User: Which surface does this minibinder cover on its target, a Suppressor of fused-like domain-containing protein from Gammaproteobacteria?

Target: MAESHDLESVWELREEILYPAIFGPHGRGIFVLSQSDFASFGADSIDPRWLHLGVFEFAPTEQRRTWLYVTSGGSTPWEQEPAEYSPDAESWLGVEFLIESTVQGDWAIRLLCRLFALHVLAEHGRFGDRRGLNFGSRVPVGAPIDGEGSALTCVVTVPPSCVAPSQCLPSGTFEFRQLVGVTASEAAFAKQHGYGALMERLGRANVGSVTDPGRAEVEV

Starting binder: MEEKVLEEDGVEIYIMPYEGKWYWRIRLIGYKGSPKIKVYFVVSPLSDREEAIKDAKEKLKKIIKKLE

In silico complex, binder last:
Amino acid sequence: MAESHDLESVWELREEILYPAIFGPHGRGIFVLSQSDFASFGADSIDPRWLHLGVFEFAPTEQRRTWLYVTSGGSTPWEQEPAEYSPDAESWLGVEFLIESTVQGDWAIRLLCRLFALHVLAEHGRFGDRRGLNFGSRVPVGAPIDGEGSALTCVVTVPPSCVAPSQCLPSGTFEFRQLVGVTASEAAFAKQHGYGALMERLGRANVGSVTDPGRAEVEV
Amino acid sequence: MEEKVLEEDGVEIYIMPYEGKWYWRIRLIGYKGSPKIKVYFVVSPLSDREEAIKDAKEKLKKIIKKLE
Repeated sequence: MAESHDLESVWELREEILYPAIFGPHGRGIFVLSQSDFASFGADSIDPRWLHLGVFEFAPTEQRRTWLYVTSGGSTPWEQEPAEYSPDAESWLGVEFLIESTVQGDWAIRLLCRLFALHVLAEHGRFGDRRGLNFGSRVPVGAPIDGEGSALTCVVTVPPSCVAPSQCLPSGTFEFRQLVGVTASEAAFAKQHGYGALMERLGRANVGSVTDPGRAEVEV
Repeated sequence: MEEKVLEEDGVEIYIMPYEGKWYWRIRLIGYKGSPKIKVYFVVSPLSDREEAIKDAKEKLKKIIKKLE
């Protein structure tokens, strides 16, 4: 008989088996979203299940020399009965976001919490027909991403560089999407020429898809 | 919308009402000196406030035993 899974076992498998196998040992544990992350986008009322969403920290490894911050919860199989679990299904929202950073810091956690909240609200119709973050999406942050002097004030959503985008859980599939900190000029370039062209320019400048809050703008 | 119903020794329990049901979450922060934050969330919310608190406390007992 095939093994049986329920929502809790899928959730535990993602956080305790899948994530460590891909990213290495957990760092400081999970930093969950709060009501204020949603309220910052005008949401007066939210589904309490959205408060299970969070961000894990992973320290550099031999295979990945960067700090990595990864969401957990966009793939939790809410709204699915265990009998519906299938590799052909999409596990809930079918998405998790990540940021690669040159430095350990809370800035990536705060940014992911806010942008994940934005995504969840958009996908639940709180902005009409506007959808959440997908490859190519650009978001002005409204401030330096580090809350201090960073030249990076926007993010662009791109395919991840450190992990295969498509992933499978017993409940179905999900996709990793990477958020890359960029300057306003770089975001404007991506708007005009596509994120692929921007990432090519960042690659040639030895920036790549890793966010260094201290880096200078790349001439595009 | 959240109401904290327990906070001691690095353990927090919150409850929240929504659409006729009661949800809970448990947060472990600094629990027994651990640097790792852990969070647990109810899978099947309850129809009664006091039953949600009871359910969260029963889950907490299992969590603590597993961590020992």

Expert: It covers a target strand around I30 to V32, the loop leading into it, and helical patches around E8, W11 and P48 to H52, with W78 alongside. Binder strand 4 pairs with the target's backbone at R28 and I30, while strands 2 and 3 lie against target P48. All structures and outcomes here are computed, and no experiment supports these estimates of interface quality.

User: Each step makes replacements in the incumbent, the best binder so far. What does Y18H/S44K/I64K do?

Expert: It is predicted to bind more tightly and becomes the incumbent. On strand 2, Y18 lies against target I46, D47 and P48; the smaller H18 keeps P48 and hydrogen-bonds to the I46 backbone. Binder R25 gains a hydrogen bond to the backbone of target L51. Positions 44 and 64 make no lasting contact before or after. The new bonds may help, but no replacement is isolated.

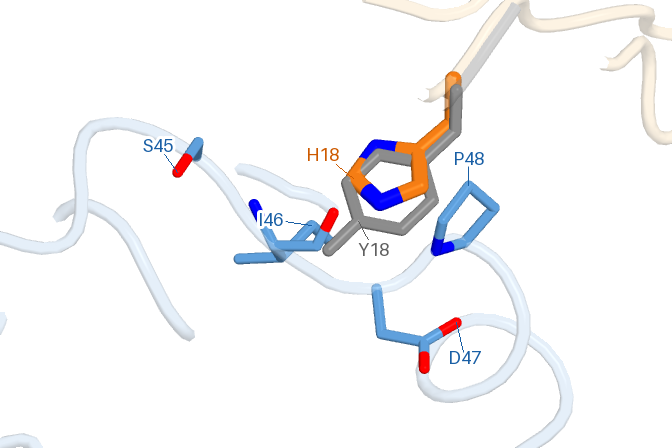
Y18H beside target I46, D47 and P48, with the old side chain gray, the new one orange and target residues blue. In every panel, a dashed line is a polar contact in that particular model; the discussion ignores those that don't recur across predictions.

User: What about E2R/M16E/K38Y?

Expert: Predicted binding is sharply reduced. Position 2, in a loop, loses target L51, and Y38 loses the lysine's faint contact with target I30. On strand 2, E16 still meets target P48, but a carboxylate is plausibly a poorer partner than methionine for that nonpolar ring.

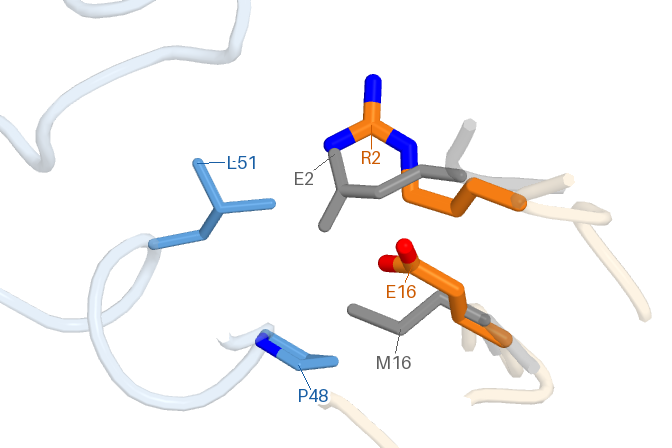
M16E and E2R with target P48 and L51.

User: How does Y23T/R25M/K38R fare?

Expert: It ranks far worse. On strand 3, Y23 rests against target P48 and R49, whereas the short threonine only grazes P48. Methionine cannot supply R25's hydrogen bond to target L51, and binder E2 loses L51 too. R38 stays marginal, so the strand 3 losses are the likelier cause.

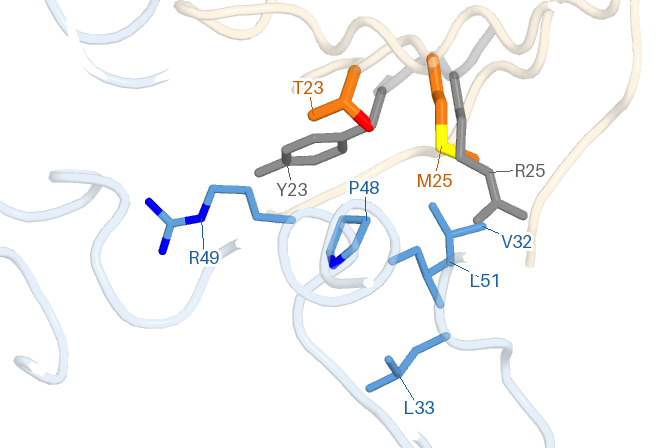
Y23T and R25M with target P48, R49 and L51.

User: And Y23N/P35R?

Expert: This scores far below the incumbent. N23 reaches target P48 but not R49, and binder R25 loses its bond to target L51. Loop position 35 only brushes target R28 with either residue. The broad tyrosine ring may be hard to replace, though removing a proline could also loosen the loop.

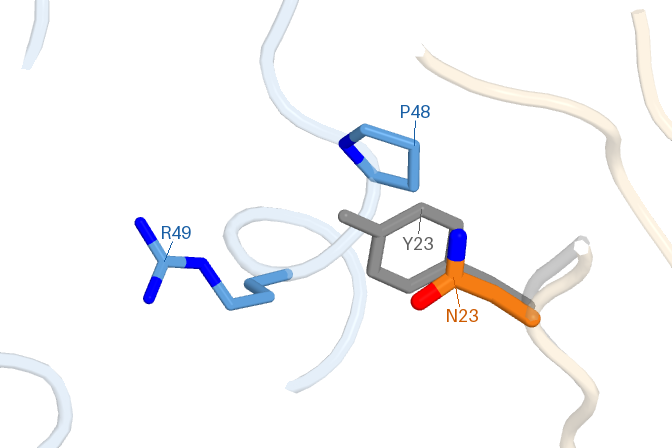
Y23N with target P48 and R49.

User: Suppose the step is M16L/I37Y.

Expert: Predicted binding is essentially unchanged, so the incumbent stays. L16 meets target P48 as methionine does. Y37 keeps strand 4's backbone bonds to target R28 and I30 and its contact with F31, adding G29. Binder R25 and R27 gain contact with target L51 and V32 respectively, while binder Y23 loses target R49. Both replaced positions appear to tolerate another large, mostly nonpolar residue.

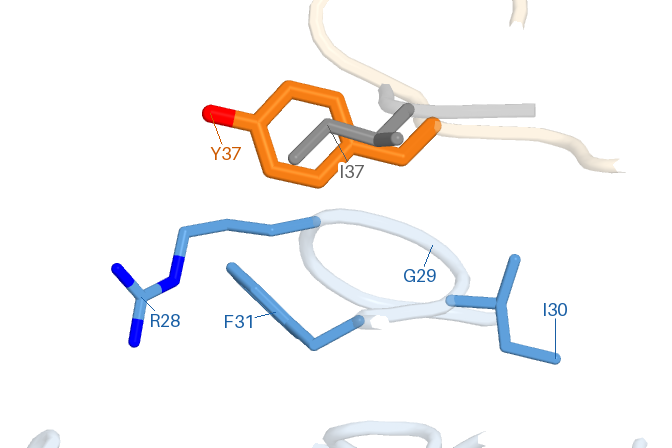
I37Y with target R28, G29, I30 and F31.

User: What comes of the loop replacements S34D/V43P?

Expert: They are expected to enhance affinity, and both are carried forward. Position 34 stays off the target. Position 43 trades target L7 for E8, binder K44 forms a salt bridge with target E81, and binder V39 gains target H52. Proline may stiffen the loop in a shape that presents K44. The gain comes despite losing E2's contact and the hydrogen bonds from H18 and R25.

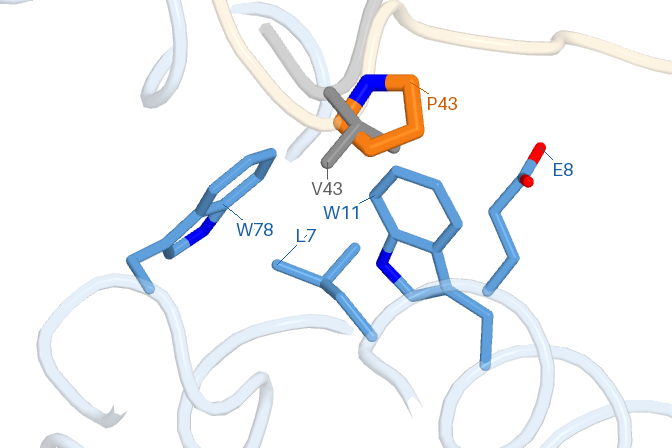
V43P with target L7, E8, W11 and W78.

User: Staying in that loop, what about P43N/K44Y?

Expert: That variant ranks worse. N43 touches target L7 instead of E8, and uncharged Y44 gives up the salt bridge to target E81 without finding another partner. Binder V39 loses target H52. H18 regains its bond to target I46, which apparently does not compensate.

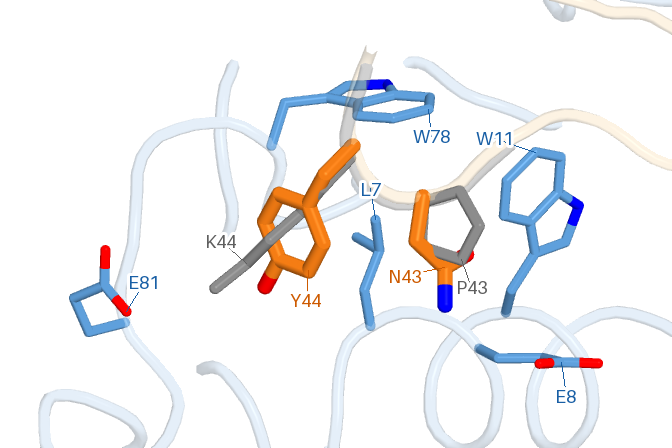
P43N and K44Y with target L7, E8 and E81.

User: How does V39I/K59H compare?

Expert: It is predicted to bind much more weakly. On strand 4, I39 keeps target I30 and V32 but loses H52, although it is larger than valine. On the binder's helix, H59 reduces a salt bridge with target E8 to a hydrogen bond. Either a poorer fit or the lost charge could be responsible.

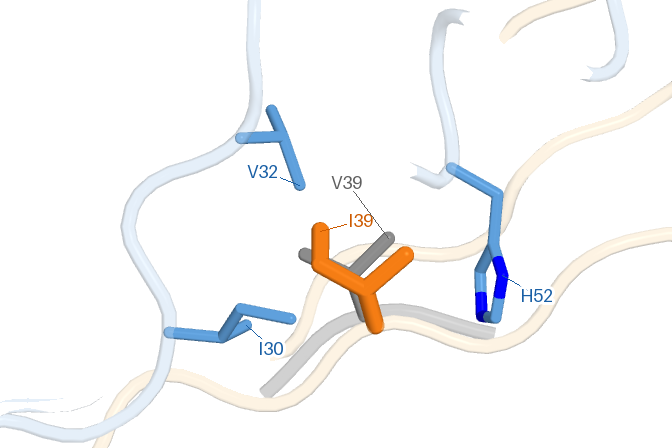
V39I with target I30, V32 and H52.

User: What happens with K36S/I37S?

Expert: Predicted binding falls steeply. K36 lies along target H26 and R28; S36 instead bonds to the R28 backbone and touches G29. S37 loses the strand pairing and target F31, while binder V39 loses target I30 and H52. A new salt bridge from binder K38 to target E16 does not rescue it. Isoleucine favors strands and buries more surface, so serine probably loosens this edge.

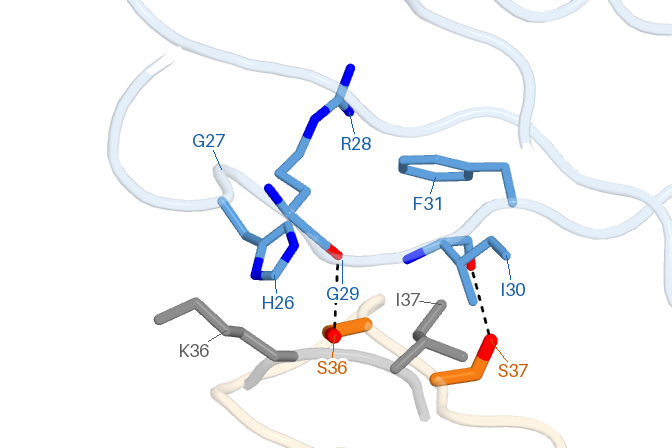
K36S and I37S with target H26, R28, G29, I30 and F31.

User: And F41Q/V42A?

Expert: It scores below the incumbent. F41, on strand 4, nestles among target W11, P48, R49, H52 and W78. Glutamine keeps these except P48, but a polar amide probably suits the aromatic pocket less well. Position 42 remains peripheral, and new contacts from binder H18 and P43 do not offset the change.

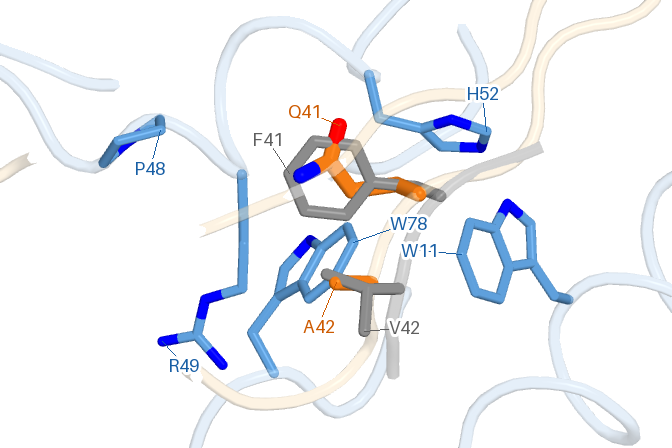
F41Q and V42A with target W11, P48, R49, H52 and W78.

User: What does Y23K/V39I give?

Expert: It ranks far worse, and the binder cannot be placed reliably on the target, so there are no new contacts to read. In the incumbent, Y23 covers target P48 and R49, and V39 touches target I30, V32 and H52. Lysine beside an arginine may be repelled, and V39I again accompanies a large drop, but their effects cannot be separated.

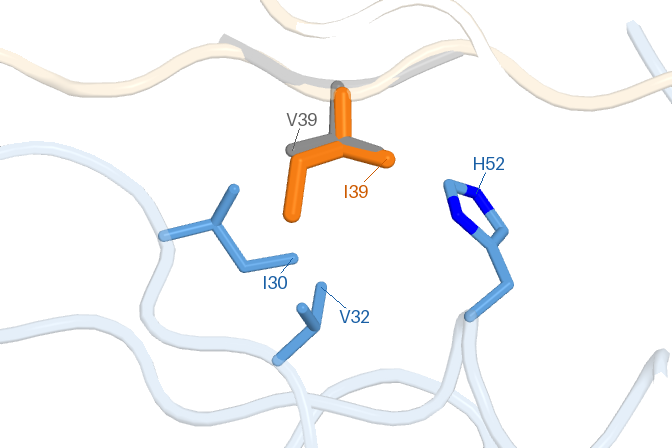
V39I with target I30, V32 and H52, the variant laid onto the earlier design's pose.

User: How about M16I/R27F?

Expert: Predicted binding is improved, making this the incumbent. I16 retains target P48. On strand 3, R27 has no regular partner, whereas F27 settles against target V32, and binder R25 recovers its bond to the backbone of target L51. Covering a valine with a nonpolar ring is a plausible gain, though the strand-favoring isoleucine may contribute.

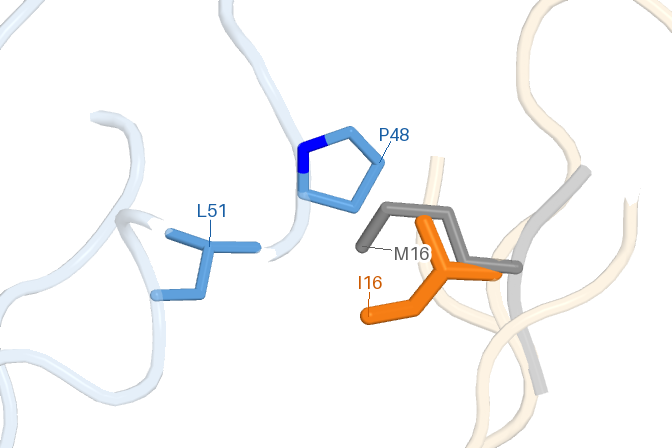
M16I with target P48 and L51.

User: What is the result for F41L/K44W?

Expert: The pair is expected to reduce affinity. L41 keeps target R49 and H52 but loses W11, P48 and W78, suggesting that leucine underfills the pocket. W44 merely skims target L7 and cannot form the salt bridge to E81. Binder V39 exchanges its packing against target H52 for a hydrogen bond from its backbone.

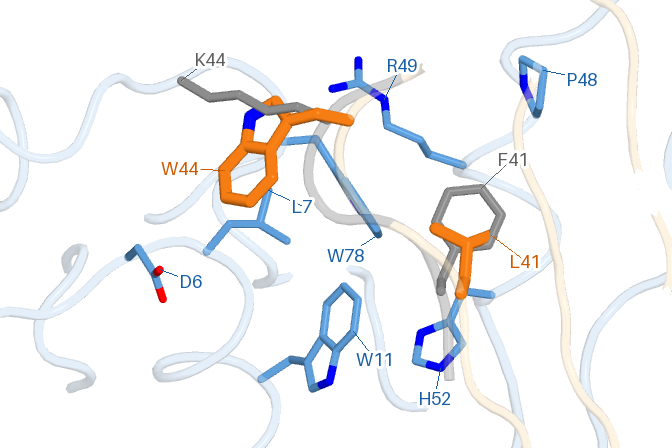
F41L and K44W with target L7, W11, P48, R49, H52 and W78.

User: And F27H/K38R/F41Y?

Expert: This one scores far below the incumbent. H27 hardly reaches target V32, and position 38 remains marginal. Y41 keeps target W11 and H52 and gains L51, but loses P48, R49 and W78, perhaps because its hydroxyl displaces the ring. Binder R25 loses its hydrogen bond and V39 loses target H52, so the disruption appears to spread.

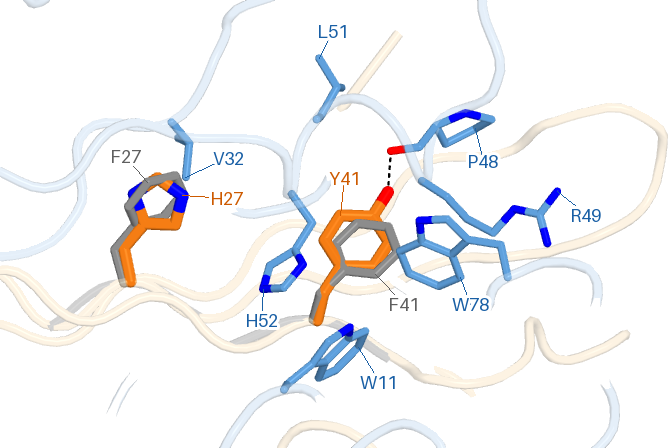
F41Y and F27H with target W11, V32, P48, R49, H52 and W78.

User: What about P43L/K64I?

Expert: It is predicted to bind more weakly. P43 now touches target L7 and E8; leucine shifts to E8 and W11, and binder K44 loses its salt bridge to target E81, despite new contacts elsewhere. That fits the idea that proline positions the lysine. Helix position 64 stays off the target, so contacts cannot explain any part it plays.

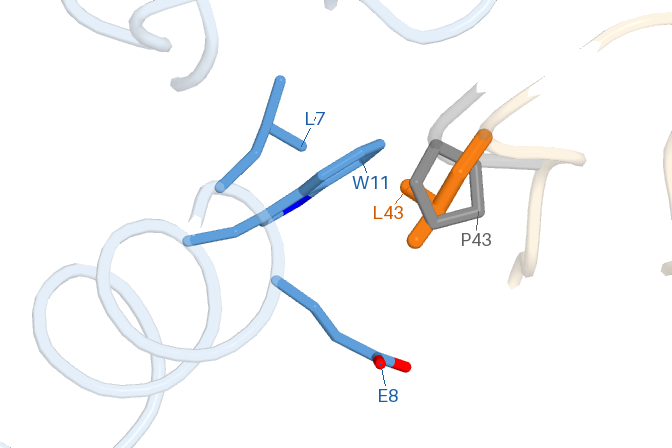
P43L with target L7, E8 and W11.

User: How does F27Q/K36R/Y40K do?

Expert: Predicted binding is greatly reduced. Polar Q27 has only a glancing contact with target V32, and R36 keeps target R28 but loses H26. Position 40 swaps a faint contact with target H52 for one with E12. Binder R25 and V39 lose target L51 and H52 respectively. Thinner nonpolar coverage may be the cause.

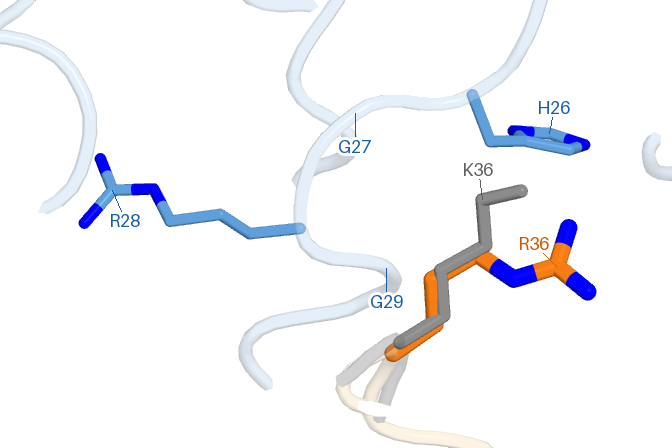
K36R with target H26, G27, R28 and G29.

User: What follows from F41S/K44R/K59A?

Expert: The design ranks far worse. S41 hydrogen-bonds to target H52 and touches W78, but vacates W11, P48 and R49. R44 keeps the bridge to target E81 and bonds to the Q80 backbone, yet approaches the similarly charged R49. A59 loses target E8, and binder I37 loses F31 and its pairing with R28 on the target. The emptied pocket and missing salt bridge are both likely costs.

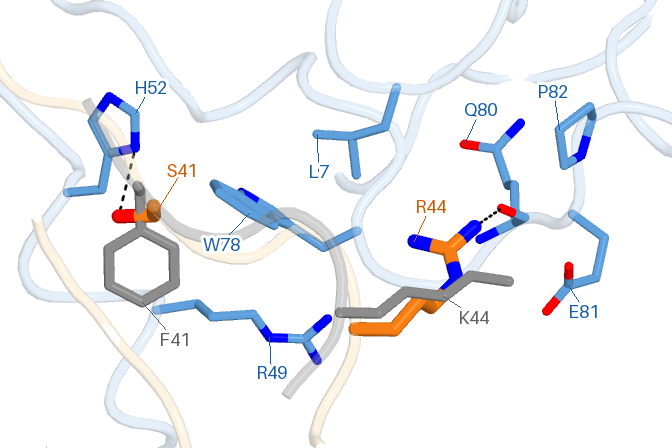
F41S and K44R with target R49, H52, W78, Q80 and E81.

User: And R25P/K44F?

Expert: It scores far below the incumbent, with no trustworthy placement on the target. Proline cannot make R25's bond to target L51, and phenylalanine cannot make K44's bridge to target E81. Proline also lacks a backbone NH and may disrupt strand 3 itself.

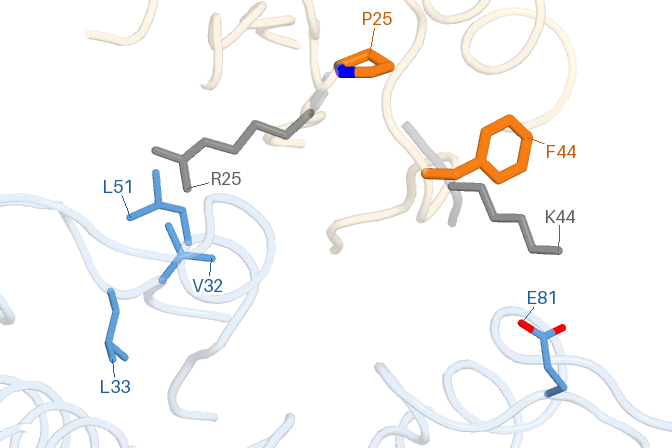
R25P and K44F with target V32, L33, L51 and E81.

User: Which design is best overall?

Expert: The incumbent carrying M16I/Y18H/R27F/S34D/V43P/S44K/I64K ranks far better than the start, and its interface is predicted with confidence.

Final binder: MEEKVLEEDGVEIYIIPHEGKWYWRIFLIGYKGDPKIKVYFVPKPLSDREEAIKDAKEKLKKIKKKLE

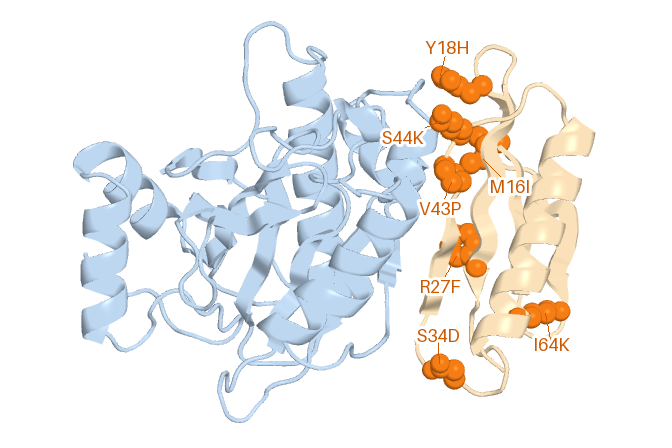
The whole final complex, with the target pale blue, the binder pale orange and side chains that differ from the start as orange spheres.

User: What does this target want from a binder?

Expert: The predictions favor a paired strand with well-fitted nonpolar side chains. Binder position 37 pairs with target R28 and I30 and covers F31, with isoleucine or apparently tyrosine. V39 spans target I30, V32 and H52, and F41 fills the pocket lined by target W11, H52 and W78. Beside them, Y23, H18 and a nonpolar residue at 16 cover target P48, F27 covers target V32, and R25 bonds to the target's L51 backbone.

Around the rim, the predictions favor lysines facing target glutamates: K44 to E81, apparently positioned by P43, and K59 to E8. Binder K66 also pairs with target E12, though it is never varied.

They disfavor designs that replace F41, Y23 or V39, shrink 36 and 37 to serine, put a charge at 16 or a polar residue at 27, place proline in strand 3, or remove the charge at 44 or 59. Because replacements always come in groups, each preference is an inference.